# Mutations in a nanobody directed at a cupin barrel protein

Target, a Cupin 2 conserved barrel domain protein: MEREEFTQILAREGFKEVVTVTREPDGFLDAHTHPFEAKALILRGELQIKTGSAEQTYQAGQVFHLFADEPHSETYGPEGVAYLVGRK

Starting nanobody (VHH): QVQLVETGGGLVQAGGSLRLSCAASGNISSIINMGWFRQAPGKQRELVAAISSSGSTNYADSVKGRFTISRDNTKGSVYLQMNSLKPEDTAVYYCAARVYDIEDGEQGYWGRGTQVTVSS

Structure prediction before any mutation:
């Protein structure tokens, strides 16, 4: 998915806070929550997200979703990851 | 797109049982996982239980041993068996589903919620 198409989806779905996130190579963020729903487009690199019941890996051009307060952990690929995220 | 409809909520005395059902319609073959969240008055919404398409489950610590999540992949239905209910379980219970769409990627959907009230 292209960045412009993704930003149109975020606007249509009411994701008003939009930021770019960058994470270091081979990094890890242990299980945590946040009070907002998130939808993100991977711009470069790789992100693995483990939720309590599922584990998914995302590459550039792929979109991930997290519910508000959903427990998850994050693992970043050998080149790190950059993604554009909408929050609501 | 997926629509979610919850049923089975109501009033029950402490120690009692309820079974919640959630029916999904639309593109149910693309559902990655389904689950139940709840929100009590004045509190944040919290995960209760989730189940993947392969049957892997996750439970909040507060409900382990009392609640059981199950699903029917062919119907796109998810169920929450709630036993040994406590007044602290009083909340609106929301069905949730995460789906994969080849054009839009992952998407989350919520039901409208069903009230569960546990009296002492």
């Amino acid at each position: 998915m292209e960045r412009e198409e993704f930003t149109q989806i975020l606007a249509r779905e009411g994701f008003k806070e939009v930021v770019t996130v960058t994470r270091e190579p081979d990094g890890f963020l242990d299980a945590h929550t946040h009070p907002f729903e998130a939808k993100a487009l991977i711009l470069r690199g790789e992100l693995q997200i483990k939720t309590g019941s599922a584990e998914q890996t995302y590459q550039a051009g792929q979109v991930f979703h997290l519910f508000a307060d959903e427990p998850h952990s994050e693992t970043y690929g050998p080149e790190g990851v950059a993604y554009l995220v909408g929050r609501k | 797109q997926v629509q979610l409809v919850e049923t089975g909520g109501g009033l029950v005395q402490a120690g009692g049982s309820l079974r919640l059902s959630c029916a999904a319609s639309g593109n149910i073959s693309s559902i990655i996982n389904m689950g139940w969240f709840r929100q009590a008055p004045g509190k944040q919404r919290e995960l209760v239980a989730a189940i993947s398409s392969s049957g892997s489950t996750n439970y909040a610590d507060s409900v382990k041993g009392r609640f059981t999540i199950s699903r029917d992949n062919t119907k796109g239905s998810v169920y929450l068996q709630m036993n040994s209910l406590k007044p602290e379980d009083t909340a609106v219970y929301y069905c949730a589903a995460r789906v994969y769409d080849i054009e839009d990627g992952e998407q989350g959907y919520w039901g409208r919620g069903t009230q569960v009230t546990v009296s002492s």

Residues are numbered sequentially along each chain, not by an antibody scheme. All structures, and all judgments of whether a mutation helps, harms or preserves binding, are computed rather than measured.

The site spans a target strand containing Val63, Phe64 and His65, the following loop from Phe67 to Pro71, a loop at Gly52 and Ser53, and the N-terminal helix. Binder Phe37, Ala96, Arg98 and Trp110 gather around target Phe67. The binder's third complementarity-determining region (CDR3) runs along the strand and reaches the helix, while CDR2 meets target Gly52.

## D104I and G108Y

Together, D104I and G108Y leave the binder's predicted hold on the target looser than that of the starting design. In CDR3, Asp104 rests against target Ile9, near the like charge of Glu5, and Gly108 grazes target His65 and Phe67. The mutant cannot be placed reliably. Isoleucine would remove a repulsion, but tyrosine may need more room than is available; their effects are not separated here.

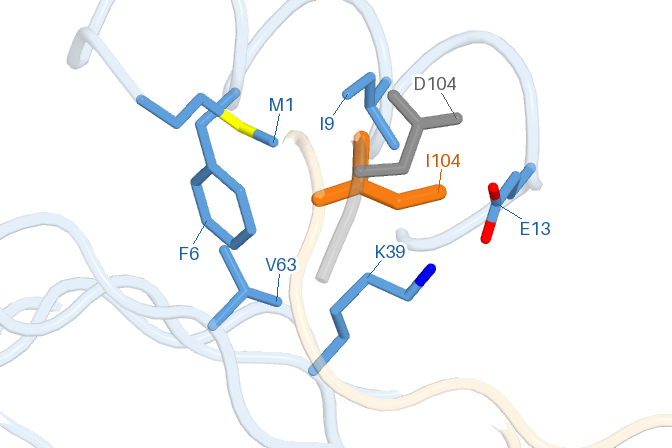
D104I overlaid on the earlier pose, with the old side chain gray, the new one orange and target residues, including Ile9, Glu13 and Lys39, blue. Here and below, any dashes link polar atoms that lie close in one sampled model; the discussion ignores those that don't recur across predictions.

## N58H

The predicted effect of N58H is weaker binding. Asn58 in CDR2 lies against target Gly52, and the histidine mutant has no dependable pose. Because glycine offers only backbone to pack against, a larger, rigid ring may fit this loop less well.

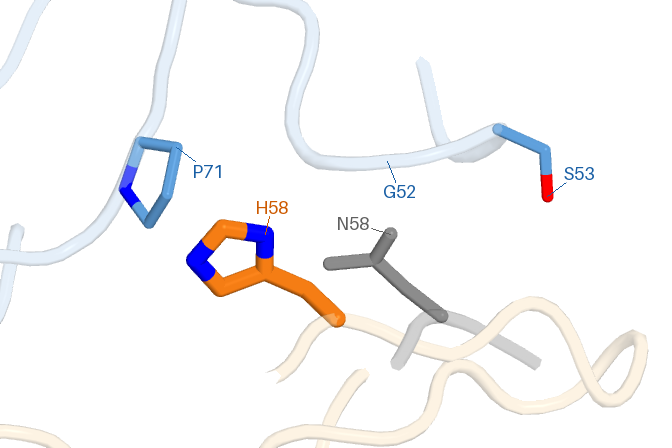
N58H beside target Gly52, Ser53 and Pro71.

## A50I and G108T

Relative to the starting design, the mutant with A50I and G108T is predicted to bind worse. Ala50 in CDR2 only brushes target Ser53, as binder Gly108 does target His65 and Phe67. Both replacements put branched side chains where there was little bulk. Crowding is plausible, but no trustworthy pose shows which is responsible.

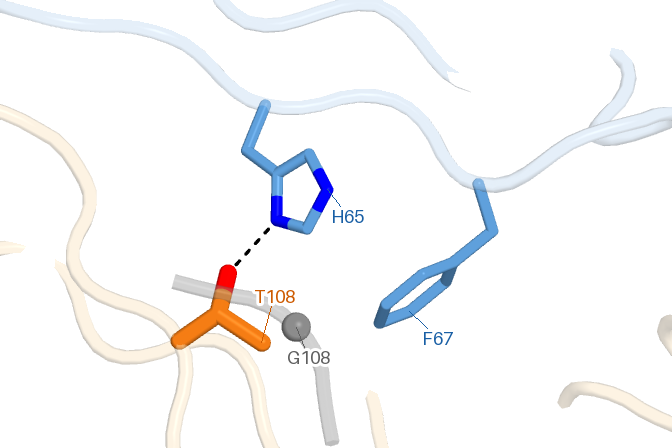
G108T with target His65 and Phe67.

## G108F

G108F alone is expected to weaken binding. An aromatic ring could in principle stack with target His65 or Phe67, yet no well-defined complex emerges. Tyrosine, threonine and phenylalanine at binder position 108 all appear in poorer designs, suggesting that glycine's small size or backbone freedom matters.

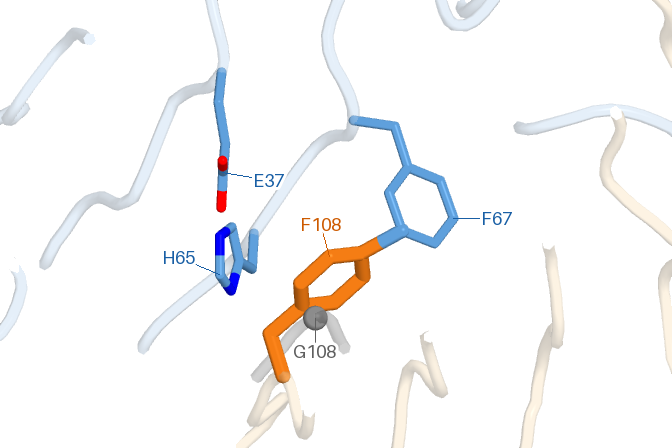
G108F near target Glu37, His65 and Phe67.

## R98D

The modelled grip of the R98D mutant loosens. Arg98 in CDR3 hydrogen-bonds to the backbone and side chain of target His65, packs against Phe67 and forms a salt bridge with Glu70. The mutant's placement is uncertain, but aspartate is presumably too short for these contacts and would face a like charge at target Glu70.

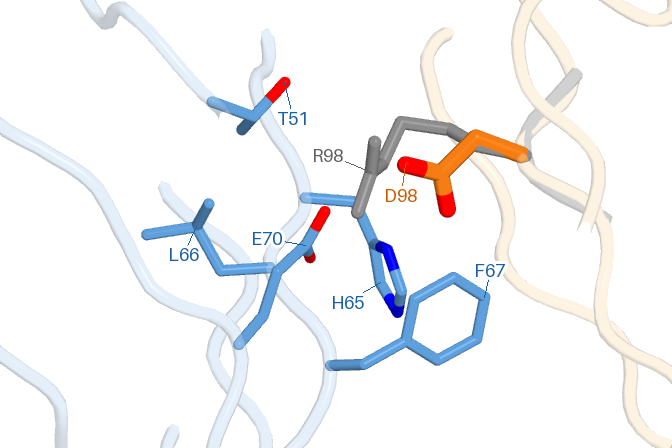
R98D overlaid on the earlier pose, with target His65, Phe67 and Glu70.

## T57A and A97F

With T57A and A97F, the binder is expected to bind less avidly than the starting design, which remains the best so far. Thr57 in CDR2 has only marginal contact with target Gly52, and Ala97 in CDR3 with target Phe67. The mutant has no reliable pose, and these faint contacts do not explain the loss.

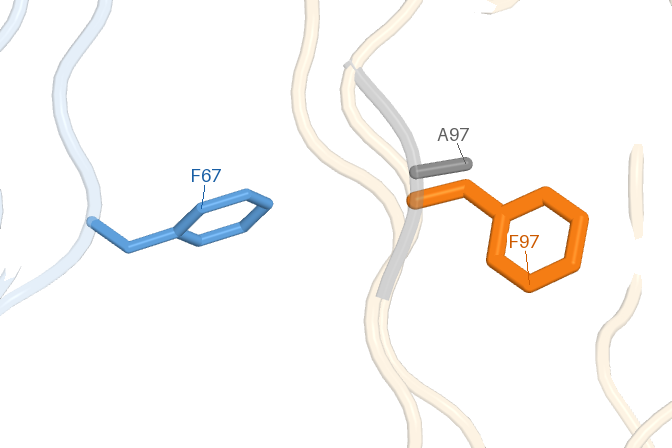
A97F with target Phe67.

## Q107R

Q107R leaves the predicted hold on the target far tighter and is carried forward. Gln107 in CDR3 hydrogen-bonds to target Lys39, whereas arginine packs against Glu13 on the target helix and forms a salt bridge with it.

Elsewhere, binder Asp104 gains a salt bridge with target Arg12 and a backbone hydrogen bond to Lys39, and binder Phe37 gains packing against target Glu70. The long, positive side chain appears to suit the acidic helix and may help settle the whole loop.

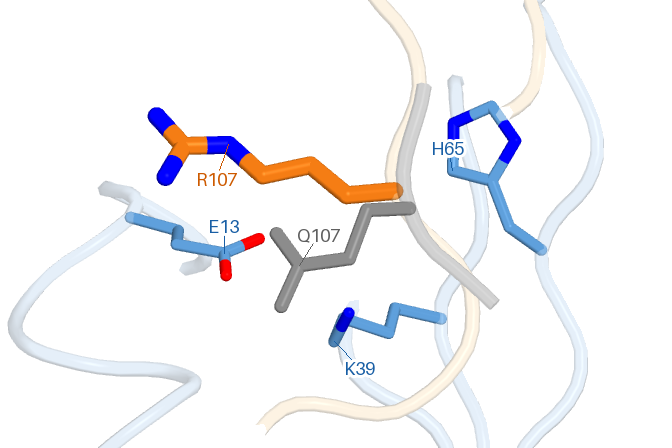
Q107R with target Glu13, Lys39 and His65.

## A96R and A97L

The expected effect of A96R with A97L is much weaker binding than in the best design so far. At the base of CDR3, Ala96 packs against target Phe67, which binder Ala97 scarcely reaches. No convincing pose is found. Arginine may be too long and polar for this aromatic cluster, although leucine could also contribute.

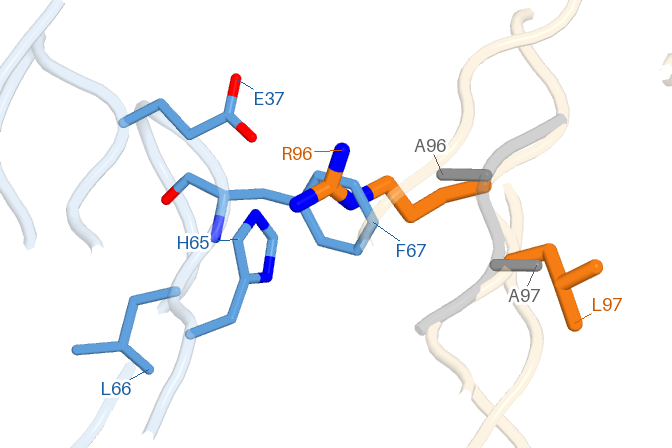
A96R and A97L overlaid on the earlier pose, with target Glu37, His65 and Phe67.

## G105P

Relative to the best design so far, G105P is predicted to bind much worse. Gly105 in CDR3 makes only glancing contact with target Met1, Lys39 and Val63, and the mutant's position is unresolved. Proline restricts the backbone and removes an amide hydrogen, so it may distort the loop that presents the neighboring residues.

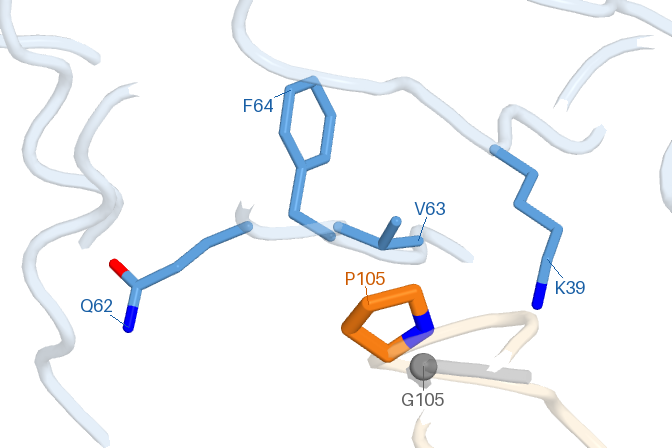
G105P overlaid on the earlier pose, with target Lys39, Val63 and Phe64.

## A96Y

A96Y is expected to weaken binding greatly. The methyl group of binder Ala96 sits against target Phe67, and the tyrosine mutant yields no credible complex. With binder Phe37 and Trp110 already around that ring, there may be no space for another.

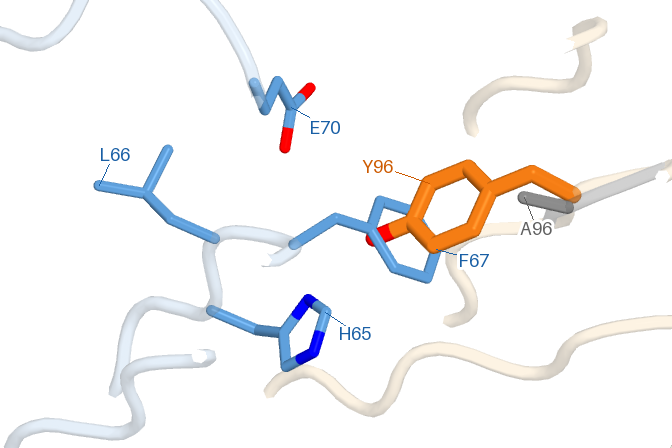
A96Y overlaid on the earlier pose, with target His65, Phe67 and Glu70.

## A96V

The computed grip of the A96V mutant tightens, and the mutation is kept alongside Q107R. Valine packs against target Phe67 as alanine does. Binder Phe37 also gains contact with target Asp69, and binder Glu106 a hydrogen bond to target Gln56. A modest nonpolar addition seems to fill space that tyrosine or arginine would overfill.

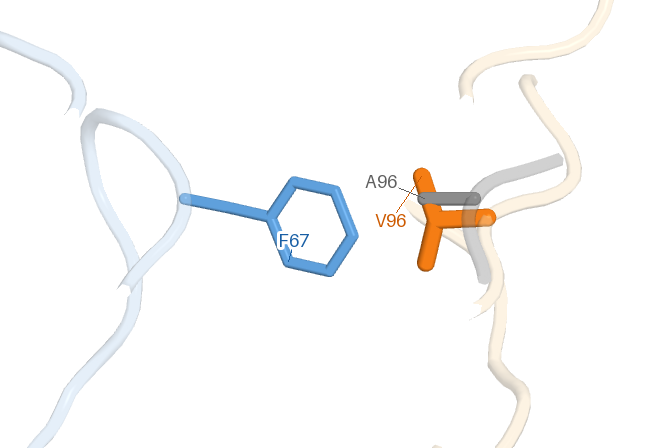
A96V with target Phe67.

## E106D

With E106D, the binder is predicted to bind far less avidly. Glu106 in CDR3 hydrogen-bonds to target Gln56, Tyr58 and the His65 backbone, and packs against target Tyr58, Phe64 and His65. Its own backbone bonds to target Lys39. The mutant cannot be positioned with confidence. Aspartate keeps the charge but is one methylene shorter, which may reduce packing and leave the carboxylate without partners.

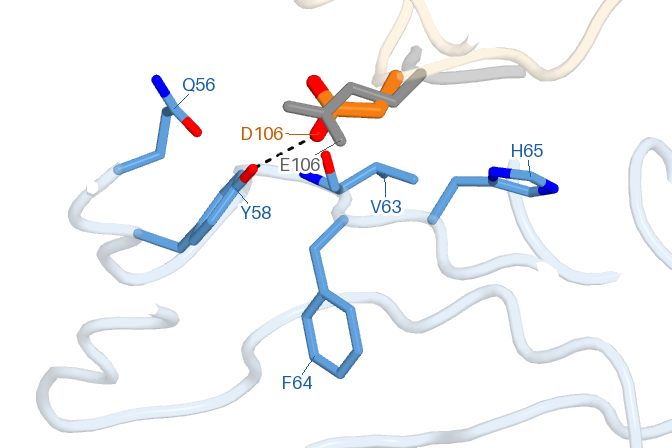
E106D among target Gln56, Tyr58, Phe64 and His65.

## D101Y and E106P

D101Y and E106P together leave the predicted hold tighter, and both are carried forward. Binder position 101, in CDR3, makes no persistent target contact as either residue. Binder Pro106 keeps the backbone hydrogen bond to target Lys39 and packs against Val63, Phe64 and His65. Glutamate's other hydrogen bonds disappear, as does the salt bridge from binder Arg107 to target Glu13.

Proline may compensate by stiffening the loop and laying a nonpolar ring on the strand. An indirect contribution from binder Tyr101 is also possible, since neither mutation is tested alone.

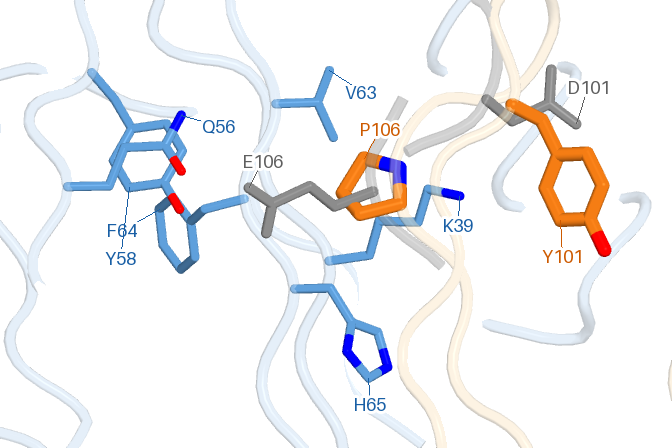
E106P and D101Y, with target Lys39, Val63, Phe64 and His65.

## A97L and R98H

The computed effect of A97L with R98H is much weaker binding. Binder Ala97 is peripheral to target Phe67, but binder Arg98 engages target His65, Phe67 and Glu70. No clear pose results. Histidine, shorter and mostly neutral, is unlikely to replace arginine, though A97L occurs in both this and an earlier poor mutant and may share the blame.

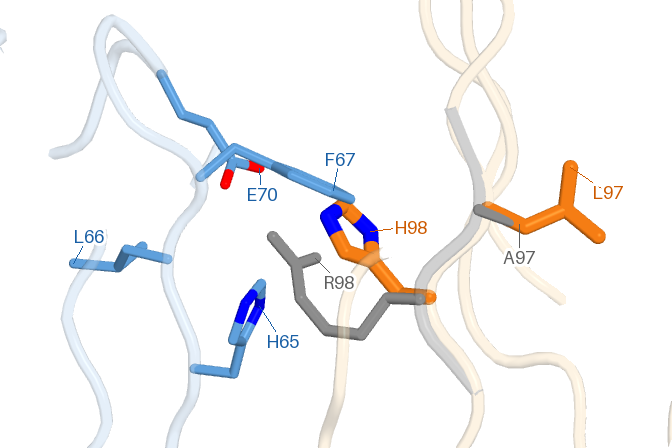
R98H and A97L overlaid on the earlier pose, with target His65, Phe67 and Glu70.

## G108S

Relative to the best design so far, G108S is predicted to bind much worse. Binder Gly108 by now makes a backbone hydrogen bond to target His65, while the serine mutant has no dependable placement. Even a small side chain may disturb this close approach, consistent with the larger replacements at this position.

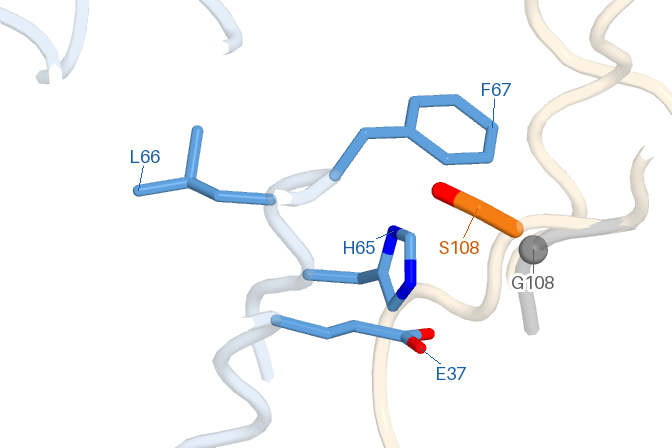
G108S overlaid on the earlier pose, with target Glu37, His65 and Phe67.

## E103Q

E103Q is expected to leave binding about as it is and is not retained. Both glutamate and glutamine at this CDR3 position only skim target Met1, Glu5 and Ile9. The side chain seems too peripheral for its charge to matter much.

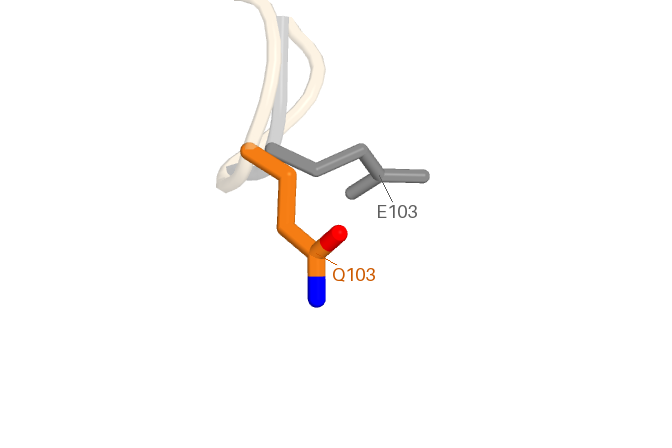
E103Q, with no target residue close enough to be drawn.

## T57N

The modelled grip of the T57N mutant neither tightens nor loosens appreciably, so threonine stays. Either residue at this CDR2 position lightly touches target Gly52 and Ser53. Exchanging small polar side chains at the rim appears to be tolerated.

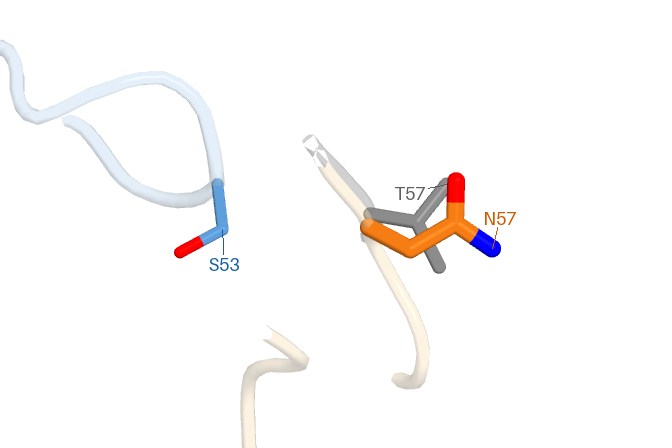
T57N beside target Ser53.

## P106R

With P106R, the binder is expected to bind far less avidly. Binder Arg106 preserves the backbone hydrogen bond to target Lys39 but loses proline's packing against Val63, Phe64 and His65. Glutamate also packs on this strand, which suggests that a close fit is what the two better residues share and that the backbone bond alone is insufficient.

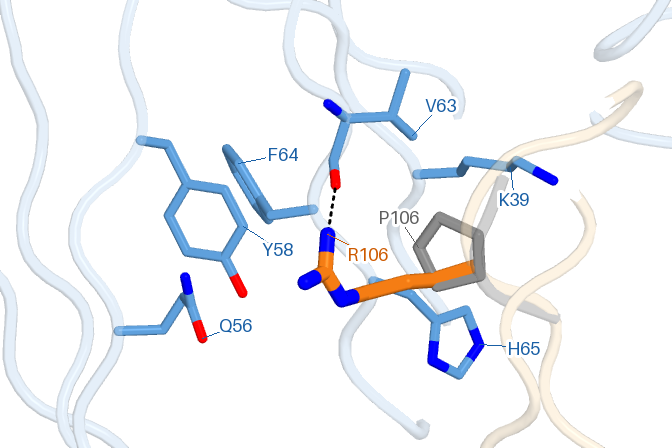
P106R with target Lys39, Val63, Phe64 and His65.

## R98P

R98P leaves the predicted hold far looser. The mutant has no reliable pose, and proline cannot supply arginine's hydrogen bonds to target His65 or its salt bridge with Glu70. It may also deform the base of CDR3, but the missing long, positive side chain is common to all the replacements tried here.

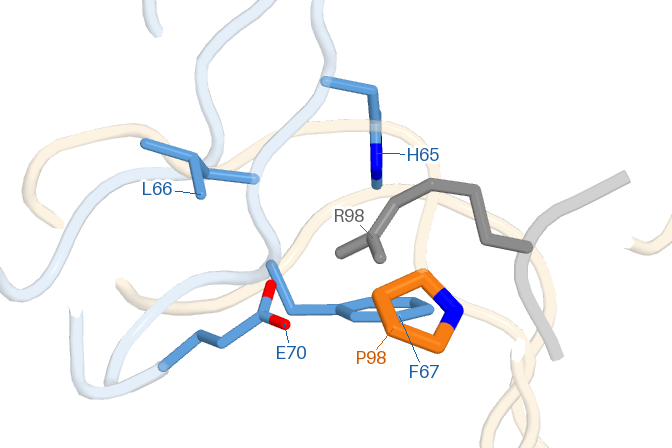
R98P overlaid on the earlier pose, with target His65, Phe67 and Glu70.

## The resulting design

The best design overall carries A96V, D101Y, E106P and Q107R. It is predicted to bind far better than the starting nanobody, and its interface is modelled with confidence.

Final sequence: QVQLVETGGGLVQAGGSLRLSCAASGNISSIINMGWFRQAPGKQRELVAAISSSGSTNYADSVKGRFTISRDNTKGSVYLQMNSLKPEDTAVYYCVARVYYIEDGPRGYWGRGTQVTVSS

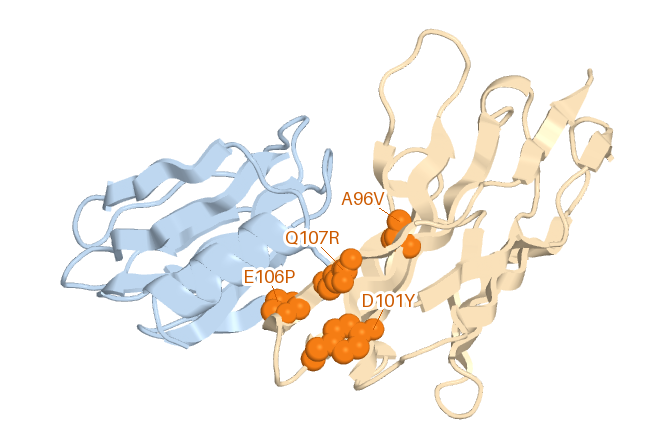
The final complex, with the target pale blue, the binder pale orange and side chains that differ from the start as orange spheres.

## What the target wants from a binder

The predictions favor a snug nonpolar enclosure for target Phe67, formed by binder Phe37, Trp110 and a small hydrophobic residue at 96, with valine the best tried. Binder Arg98 completes it while bonding to target His65 and Glu70. Nearby, framework Gln44 and Arg45 make polar contacts with target Asp69, and framework Leu47 rests on target Pro71, although no mutant tests these.

Along the target strand, they favor glycine at binder position 108 and a residue at 106 that packs against target Phe64 and His65; proline, introduced with Tyr101, does best. Toward the helix they favor binder Arg107, which ends up packed against target Glu13 without the salt bridge, while binder Asp104 pairs with target Arg12 despite lying near the like charge of Glu13.

In the binder, the predictions disfavor replacing Arg98 or Gly108, large residues at 96, proline at 105, aspartate or arginine at 106, and histidine at 58. Larger residues at 97 are suspect, though tried only in combination. Conservative changes at 57 and 103 make little predicted difference.